Engineer: A tyrosine sits in a loop of this target, just past a helix and next to a lysine. The protein is integration host factor subunit alpha from Undibacterium, and the binder is a 77-residue minibinder.

Target: MTKHDIVERIYSKYQGDLTRNVVKDIVSFVFDEIVREMVEDGEAKISRFGTFKLAERNAKQARNPRTGEPVMIEDRRVPKFKPSRYLQNKVNNLPVDDIKEEDD

Starting binder: SRASRSLSEDTYDNFYILVFEIIRRASSSSSSPSSRMRLASKVLDDLLENVAKYWAAINAEEDEEEEEEERRRERES

Here is the predicted structure of the unmutated complex.
């Protein structure tokens, strides 16, 4: 699933109200802001949604599958997402009305 | 102003404000403000839900790699 796939899913649901370009702008903005907050603050916490954090992965050696030559995959940071209780319940079709924002 | 994230300390509220503004600027005069507010909320919630699914799949893949590596080390020790 890509950012483009998300744009199409949202547009298919809201195409009577929004153009594709407007949906694209919304999706891009939200992704860019999450990334910016992770990079600048180390995390992006969003009430009733969850927290994005950067986790480190160690450098490792892999191989070029075409030549068999060793290739170094450098130290990298990967985004980790921890969903809030509210979001976990919502995506599992469980009640959310009892969940306070301050408990997430 | 486009310092939208500084309008509120809550990132969700910042997203809502900006999503609403994008919709408002793109809307025809036929929609009411309360209709646009409900639309912005629905779109943002649906968008965030899809974002969560996207990242959850990436996280699950990374967690499986870590668990397999850890099991490998345990078997070796």
């Amino acid at each position: 699933m890509t950012k483009h796939d998300i744009v199409e899913r949202i547009y298919s649901k809201y195409q009577g109200d929004l153009t594709r370009n407007v949906v694209k702008d919304i999706v891009s903005f939200v992704f860019d802001e999450i990334v910016r907050e992770m990079v600048e603050d180390g995390e992006a916490k969003i009430s009733r949604f969850g927290t994005f954090k950067l986790a480190e992965r160690n450098a490792k050696q892999a191989r070029n599958p075409r030549t068999g030559e060793p290739v170094m995959i450098e130290d990298r940071r990967v985004p980790k997402f921890k969903p809030s209780r509210y979001l976990q319940n919502k995506v599992n079709n469980l009640p959310v009305d009892d969940i306070k924002e301050e408990d997430d | 102003s486009r310092a939208s994230r500084s309008l509120s300390e809550d990132t969700y509220d910042n997203f809502y404000i900006l999503v609403f503004e994008i919709i408002r600027r793109a809307s025809s005069s036929s929609s009411s403000p309360s209709s646009r507010m409900r639309l912005a909320s629905k779109v943002l919630d649906d968008l965030l839900e899809n974002v969560a699914k996207y990242w959850a799949a990436i996280n699950a893949e990374e967690d499986e790699e870590e668990e397999e590596e850890e099991r490998r080390r345990e078997r070796e020790s």

How do they fit together?

Analyst: Every structure and outcome here is a computed prediction, with nothing measured at the bench. The binder uses two helices. The first lies against target I26, F29, V30 and I46. The second runs from that tyrosine, target Y14, past F31, F49 and F81 to the basic R57 and K80.

Engineer: The first round is Y12→K, in the binder's first helix. What happens?

Analyst: Predicted binding is unchanged. Lysine rests against target I46 as tyrosine does, so the ring appears dispensable. The starting design remains the running best.

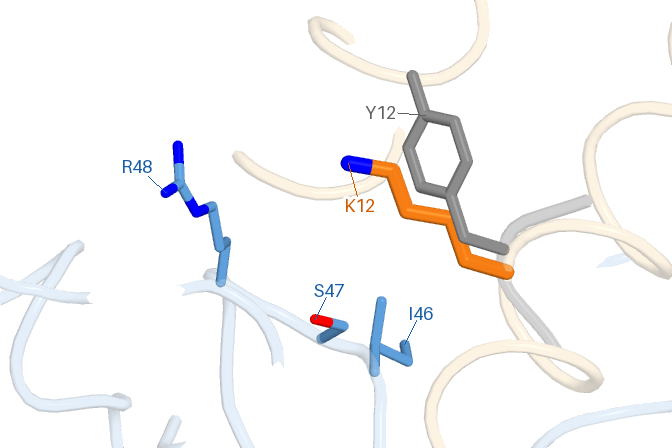
Binder Y12→K beside target I46, S47 and R48, with the old side chain gray, the new one orange and target residues blue. Dashes in these pictures mark polar contacts in a single prediction; a bond that most other predictions lack is treated as absent in the text.

Engineer: What about L39→Q/A52→G/Y54→F, all in the second helix?

Analyst: That ranks far lower, and the variant cannot be placed reliably on the target. In the running best, L39 touches target Y14, D17 and L18, A52 meets F49 and F81, and Y54 meets M1, T2 and F31. The edits add polarity, remove a methyl and remove a hydroxyl, respectively, but their effects cannot be separated.

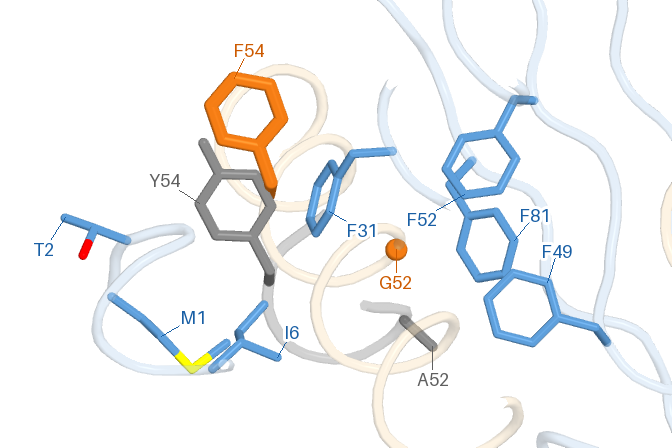
Binder Y54→F/A52→G laid onto the earlier design's pose, with target M1, T2, F31, F49 and F81.

Engineer: And D46→G, in the same helix?

Analyst: It underperforms in silico. Aspartate nestles against target K13 and Y14, forming a salt bridge with the lysine and a hydrogen bond with the tyrosine. Glycine keeps no lasting contact, and binder L47 newly reaching target I10 apparently cannot compensate. Glycine may also weaken the helix.

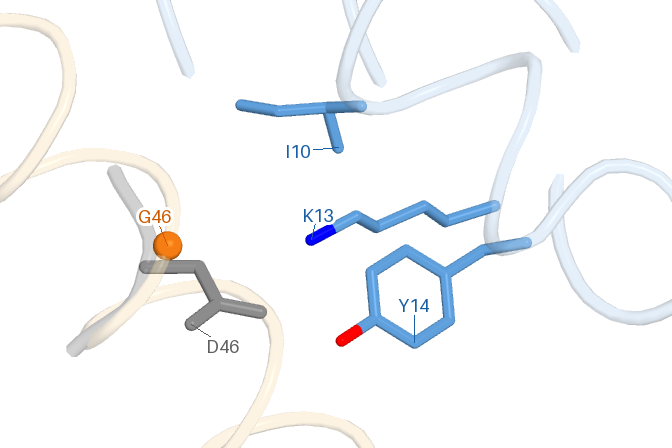
Binder D46→G with target I10, K13 and Y14.

Engineer: How does L39→E/N50→S/Y54→N fare?

Analyst: Predicted binding is sharply reduced, and the binder's position becomes uncertain. The edits replace the leucine beside target Y14, the ring beside F31, and an asparagine that touches I6 and hydrogen-bonds to R9. Losing so much nonpolar surface is a plausible cause, though no single edit can be blamed.

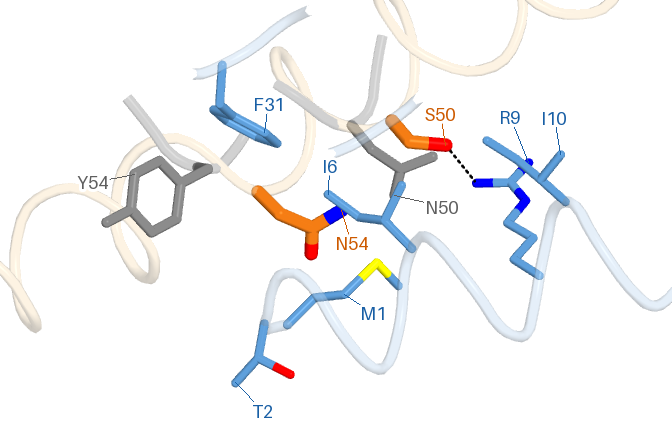
Binder Y54→N/N50→S with target M1, T2, I6, R9 and F31.

Engineer: What does L39→K do by itself?

Analyst: It ranks lower. Lysine keeps the contact with target D17 but gives up Y14 and L18. Binder I23 also loses target L18, and binder K42 no longer leans on Y14. This patch seems to prefer a hydrophobic side chain, which also fits the variants with glutamine and glutamate here.

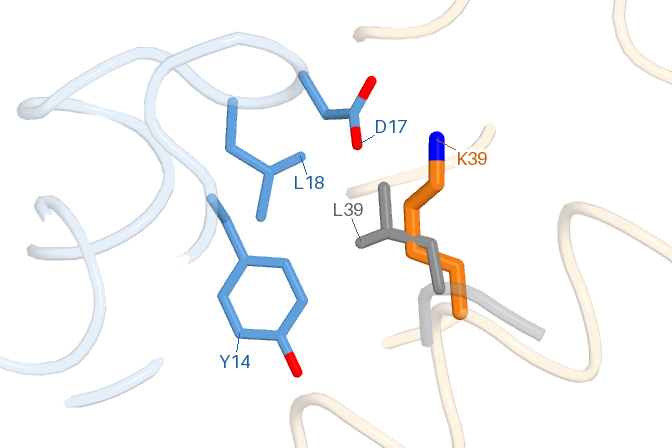
Binder L39→K with target Y14, D17 and L18.

Engineer: And S4→T, in the loop at the binder's N-terminus?

Analyst: The ranking holds about level. Serine has no stable partner, and threonine only grazes target E43. Binder S8 gains a contact with target K45 while T11 loses its hydrogen bond to that residue's backbone. The running best is still the starting design.

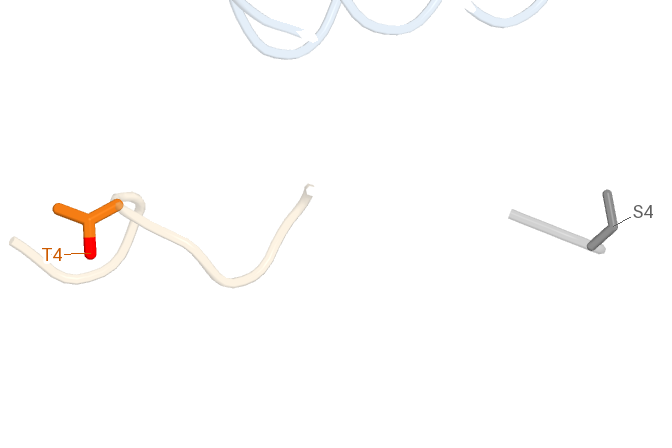
Binder S4→T, with the old binder laid onto the new pose and no target residue near enough to draw.

Engineer: Back in the first helix, what comes of L18→K?

Analyst: Predicted binding is improved, and this becomes the running best. Lysine lies against target F29 as leucine does, while binder F15 gains F29 and binder I22 gains target D25. Its long carbon chain can probably cover the ring while leaving the charge in water, which may suit a helix face that also carries acids.

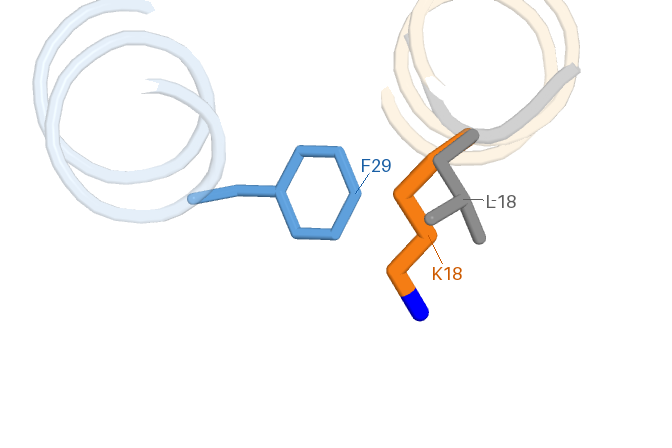
Binder L18→K with target F29.

Engineer: On top of that, V19→T/I22→S/K53→E?

Analyst: It outperforms the running best in silico, and all three edits carry forward. Binder K53 sits near target R9, positive against positive, whereas E53 forms a salt bridge with R9 and touches M1. T19 and S22 both keep contact with target I26, though position 22 lets go of D25. Elsewhere, binder D45 pairs with target K90, while L39 loses target L18 and V43 loses I26. Turning repulsion into attraction is an appealing explanation, but no variant isolates it.

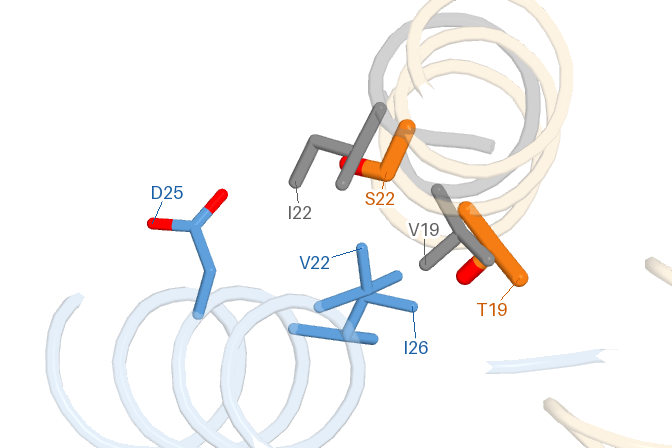
Binder I22→S/V19→T with target V22, D25 and I26.

Engineer: What about W55→Y, in the second helix?

Analyst: It ranks about the same, so tryptophan stays. Tyrosine keeps target F31, F52 and P79 and trades F81 for M38. Neighboring contacts shift too, with binder N59 losing its hydrogen bond to the F81 backbone. Either aromatic ring seems able to serve this hydrophobic patch.

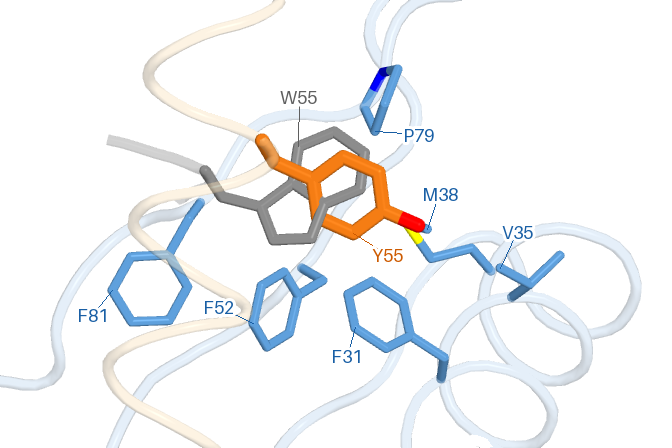
Binder W55→Y with target F31, M38, F52, P79 and F81.

Engineer: One helical turn earlier, V51→I?

Analyst: Predicted binding is reduced. Valine contacts target F31 and F49, while isoleucine contacts F31 and F52. Some contacts appear elsewhere, but binder T11 slips off target E37 and I46, and the bridge from binder D45 to target K90 opens. The extra carbon may crowd a snug site and nudge the whole binder.

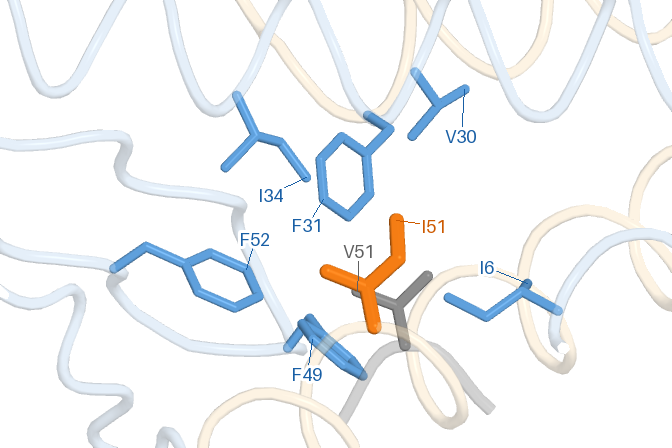
Binder V51→I with target F31, F49 and F52.

Engineer: Further along that helix, how does E62→D do?

Analyst: It ranks higher and takes over as the running best. Glutamate only brushes target R57, V78 and K80, whereas aspartate forms salt bridges with both R57 and K80. The charge is the same, so the shorter side chain presumably holds it in a better spot.

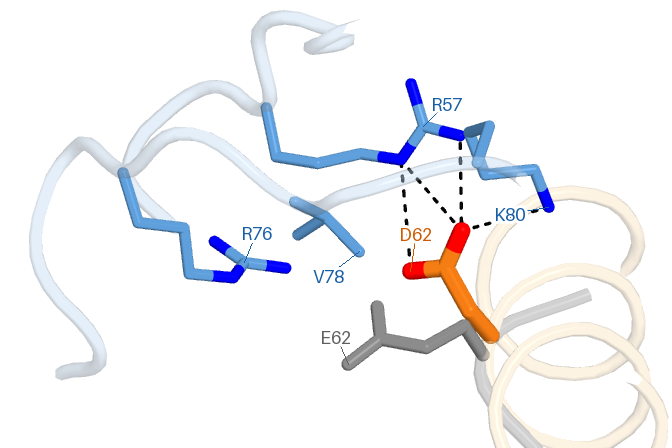
Binder E62→D with target R57, V78 and K80.

Engineer: And F15→L/N50→L/A52→G, spanning both helices?

Analyst: That variant underperforms in silico. Binder F15 spreads across target F29, V30, E33, I34 and I46, but leucine reaches only V30 and E33. L50 touches target I6, R9 and I10 without the hydrogen bond to R9, and G52 hardly meets F49 and F81. Salt bridges from binder K18 to target D25 and from D45 to K90 also go. Any of the edits could contribute.

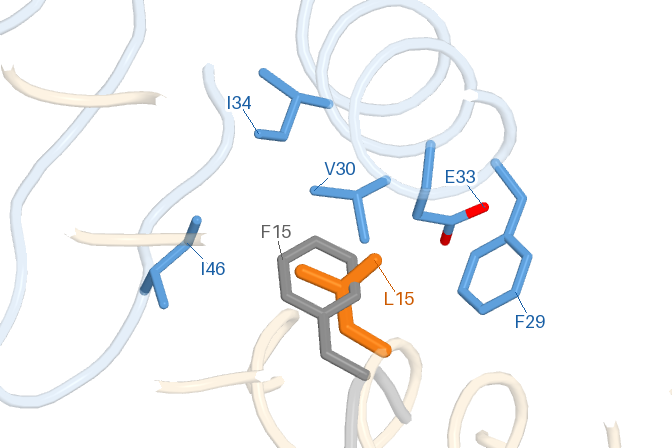
Binder F15→L with target F29, V30, E33, I34 and I46.

Engineer: What of E66→D, toward the binder's C-terminus?

Analyst: Predicted binding is reduced. Aspartate keeps the salt bridge to target R57 but no longer lies along its side chain. Binder D62 loses its bridge to target K80, and Y12 loses R48. This position seems to need glutamate's reach, so the best length of an acid depends on where it sits.

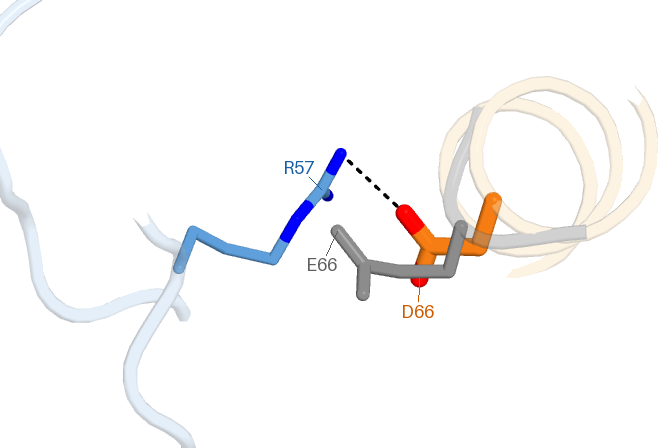
Binder E66→D with target R57.

Engineer: What happens with N50→D?

Analyst: The ranking is essentially unchanged, and asparagine stays. Aspartate keeps the contact with target I6 and turns the hydrogen bond with R9 into a salt bridge. Binder E53 already pairs with R9, which may be why another charge adds little.

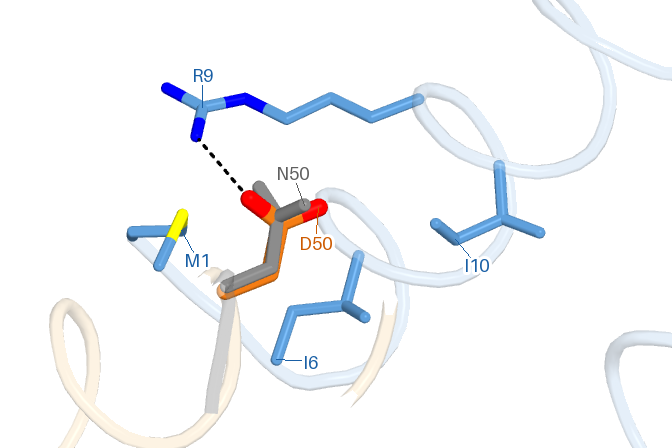
Binder N50→D with target I6 and R9.

Engineer: And E65→A, late in the second helix?

Analyst: It comes out about even and is not carried forward. Glutamate only skims target K60 and R76, and alanine skims K60. Merely being near basic residues does not seem to make an acid useful.

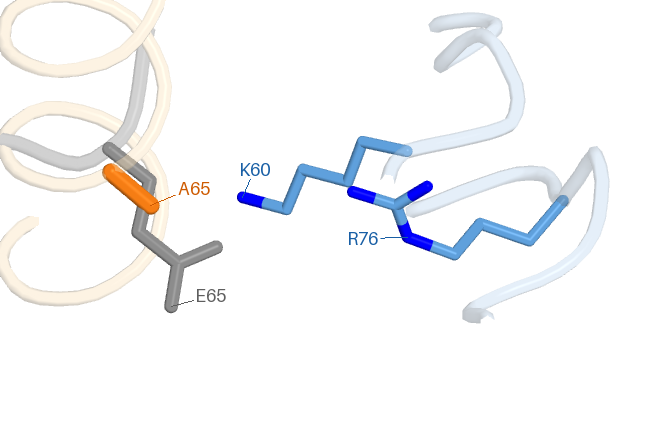
Binder E65→A with target K60 and R76.

Engineer: In the N-terminal loop, R5→A?

Analyst: Predicted binding is unchanged, as is the running best. Neither side chain makes a persistent contact with the target, so this position appears to lie outside the interface.

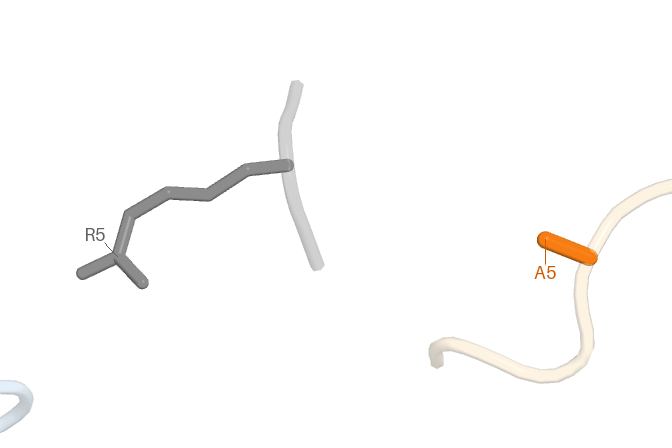
Binder R5→A, with the old binder laid onto the new pose and no target residue near enough to draw.

Engineer: How about N59→E, in the second helix?

Analyst: It ranks lower. Asparagine hydrogen-bonds to the backbone of target P79 and F81 and touches K80. Glutamate keeps F81 and K80 but loses the bond to P79. An amide can both donate and accept hydrogen bonds, while a carboxylate only accepts, which likely makes asparagine the better match for this strand.

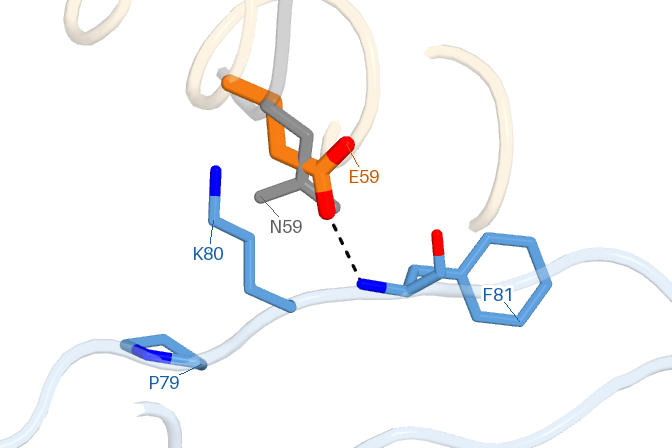
Binder N59→E with target P79, K80 and F81.

Engineer: And N50→L/W55→Y/E66→D together?

Analyst: The combination underperforms in silico. L50 gives up the hydrogen bond to target R9 while adding nonpolar contact, Y55 trades F81 for F31, and D66 keeps only its salt bridge to R57. Since E66→D ranks lower alone and W55→Y is level alone, the shorter acid could account for the drop. The effect of L50 remains unresolved.

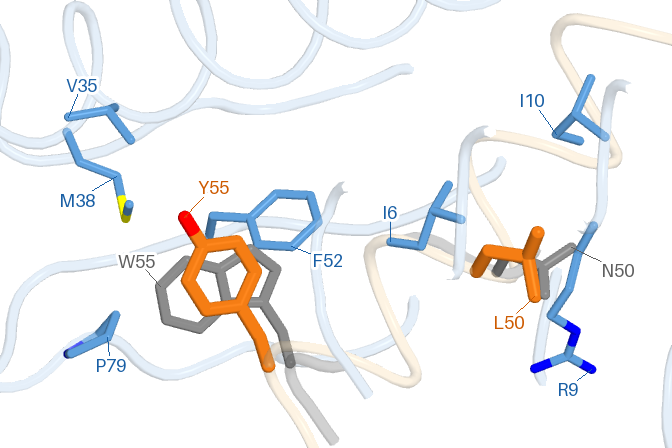
Binder W55→Y/N50→L with target I6, R9, I10, F52 and P79.

Engineer: Which design is best overall?

Analyst: The one carrying L18→K/V19→T/I22→S/K53→E/E62→D. It ranks far higher than the start, and its interface is predicted with confidence.

Final binder: SRASRSLSEDTYDNFYIKTFESIRRASSSSSSPSSRMRLASKVLDDLLENVAEYWAAINAEDDEEEEEEERRRERES

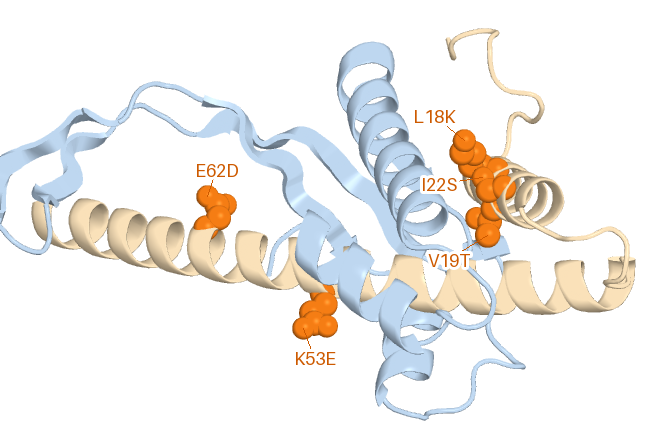
The whole final complex, with the target pale blue, the binder pale orange and side chains that differ from the start as orange spheres.

Engineer: So what does this target want from a binder?

Analyst: The predictions favor a closely fitted hydrophobic center with well-placed polar groups around it. Binder V51 suits target F31 and F49 better than isoleucine does, and position 55 accepts tryptophan or tyrosine near F52 and P79. F15, A52 and Y54 also cover hydrophobic surface and look worth keeping, though they change only alongside other edits. At target Y14, the predictions favor leucine at binder 39 and aspartate at 46, which also engages K13.

Around that center, they favor lysine at binder 18 over target F29, asparagine at 59 against the strand backbone, and a short acid at 62 with a long one at 66 for R57 and K80. Target R9 pairs with asparagine or aspartate at 50 and with glutamate at 53, whose support is shared with T19 and S22. Binder positions 4, 5, 12 and 65 tolerate the edits tried. The changes to avoid are a charge at 39, glycine at 46, extra bulk at 51, glutamate at 59 and a shorter acid at 66.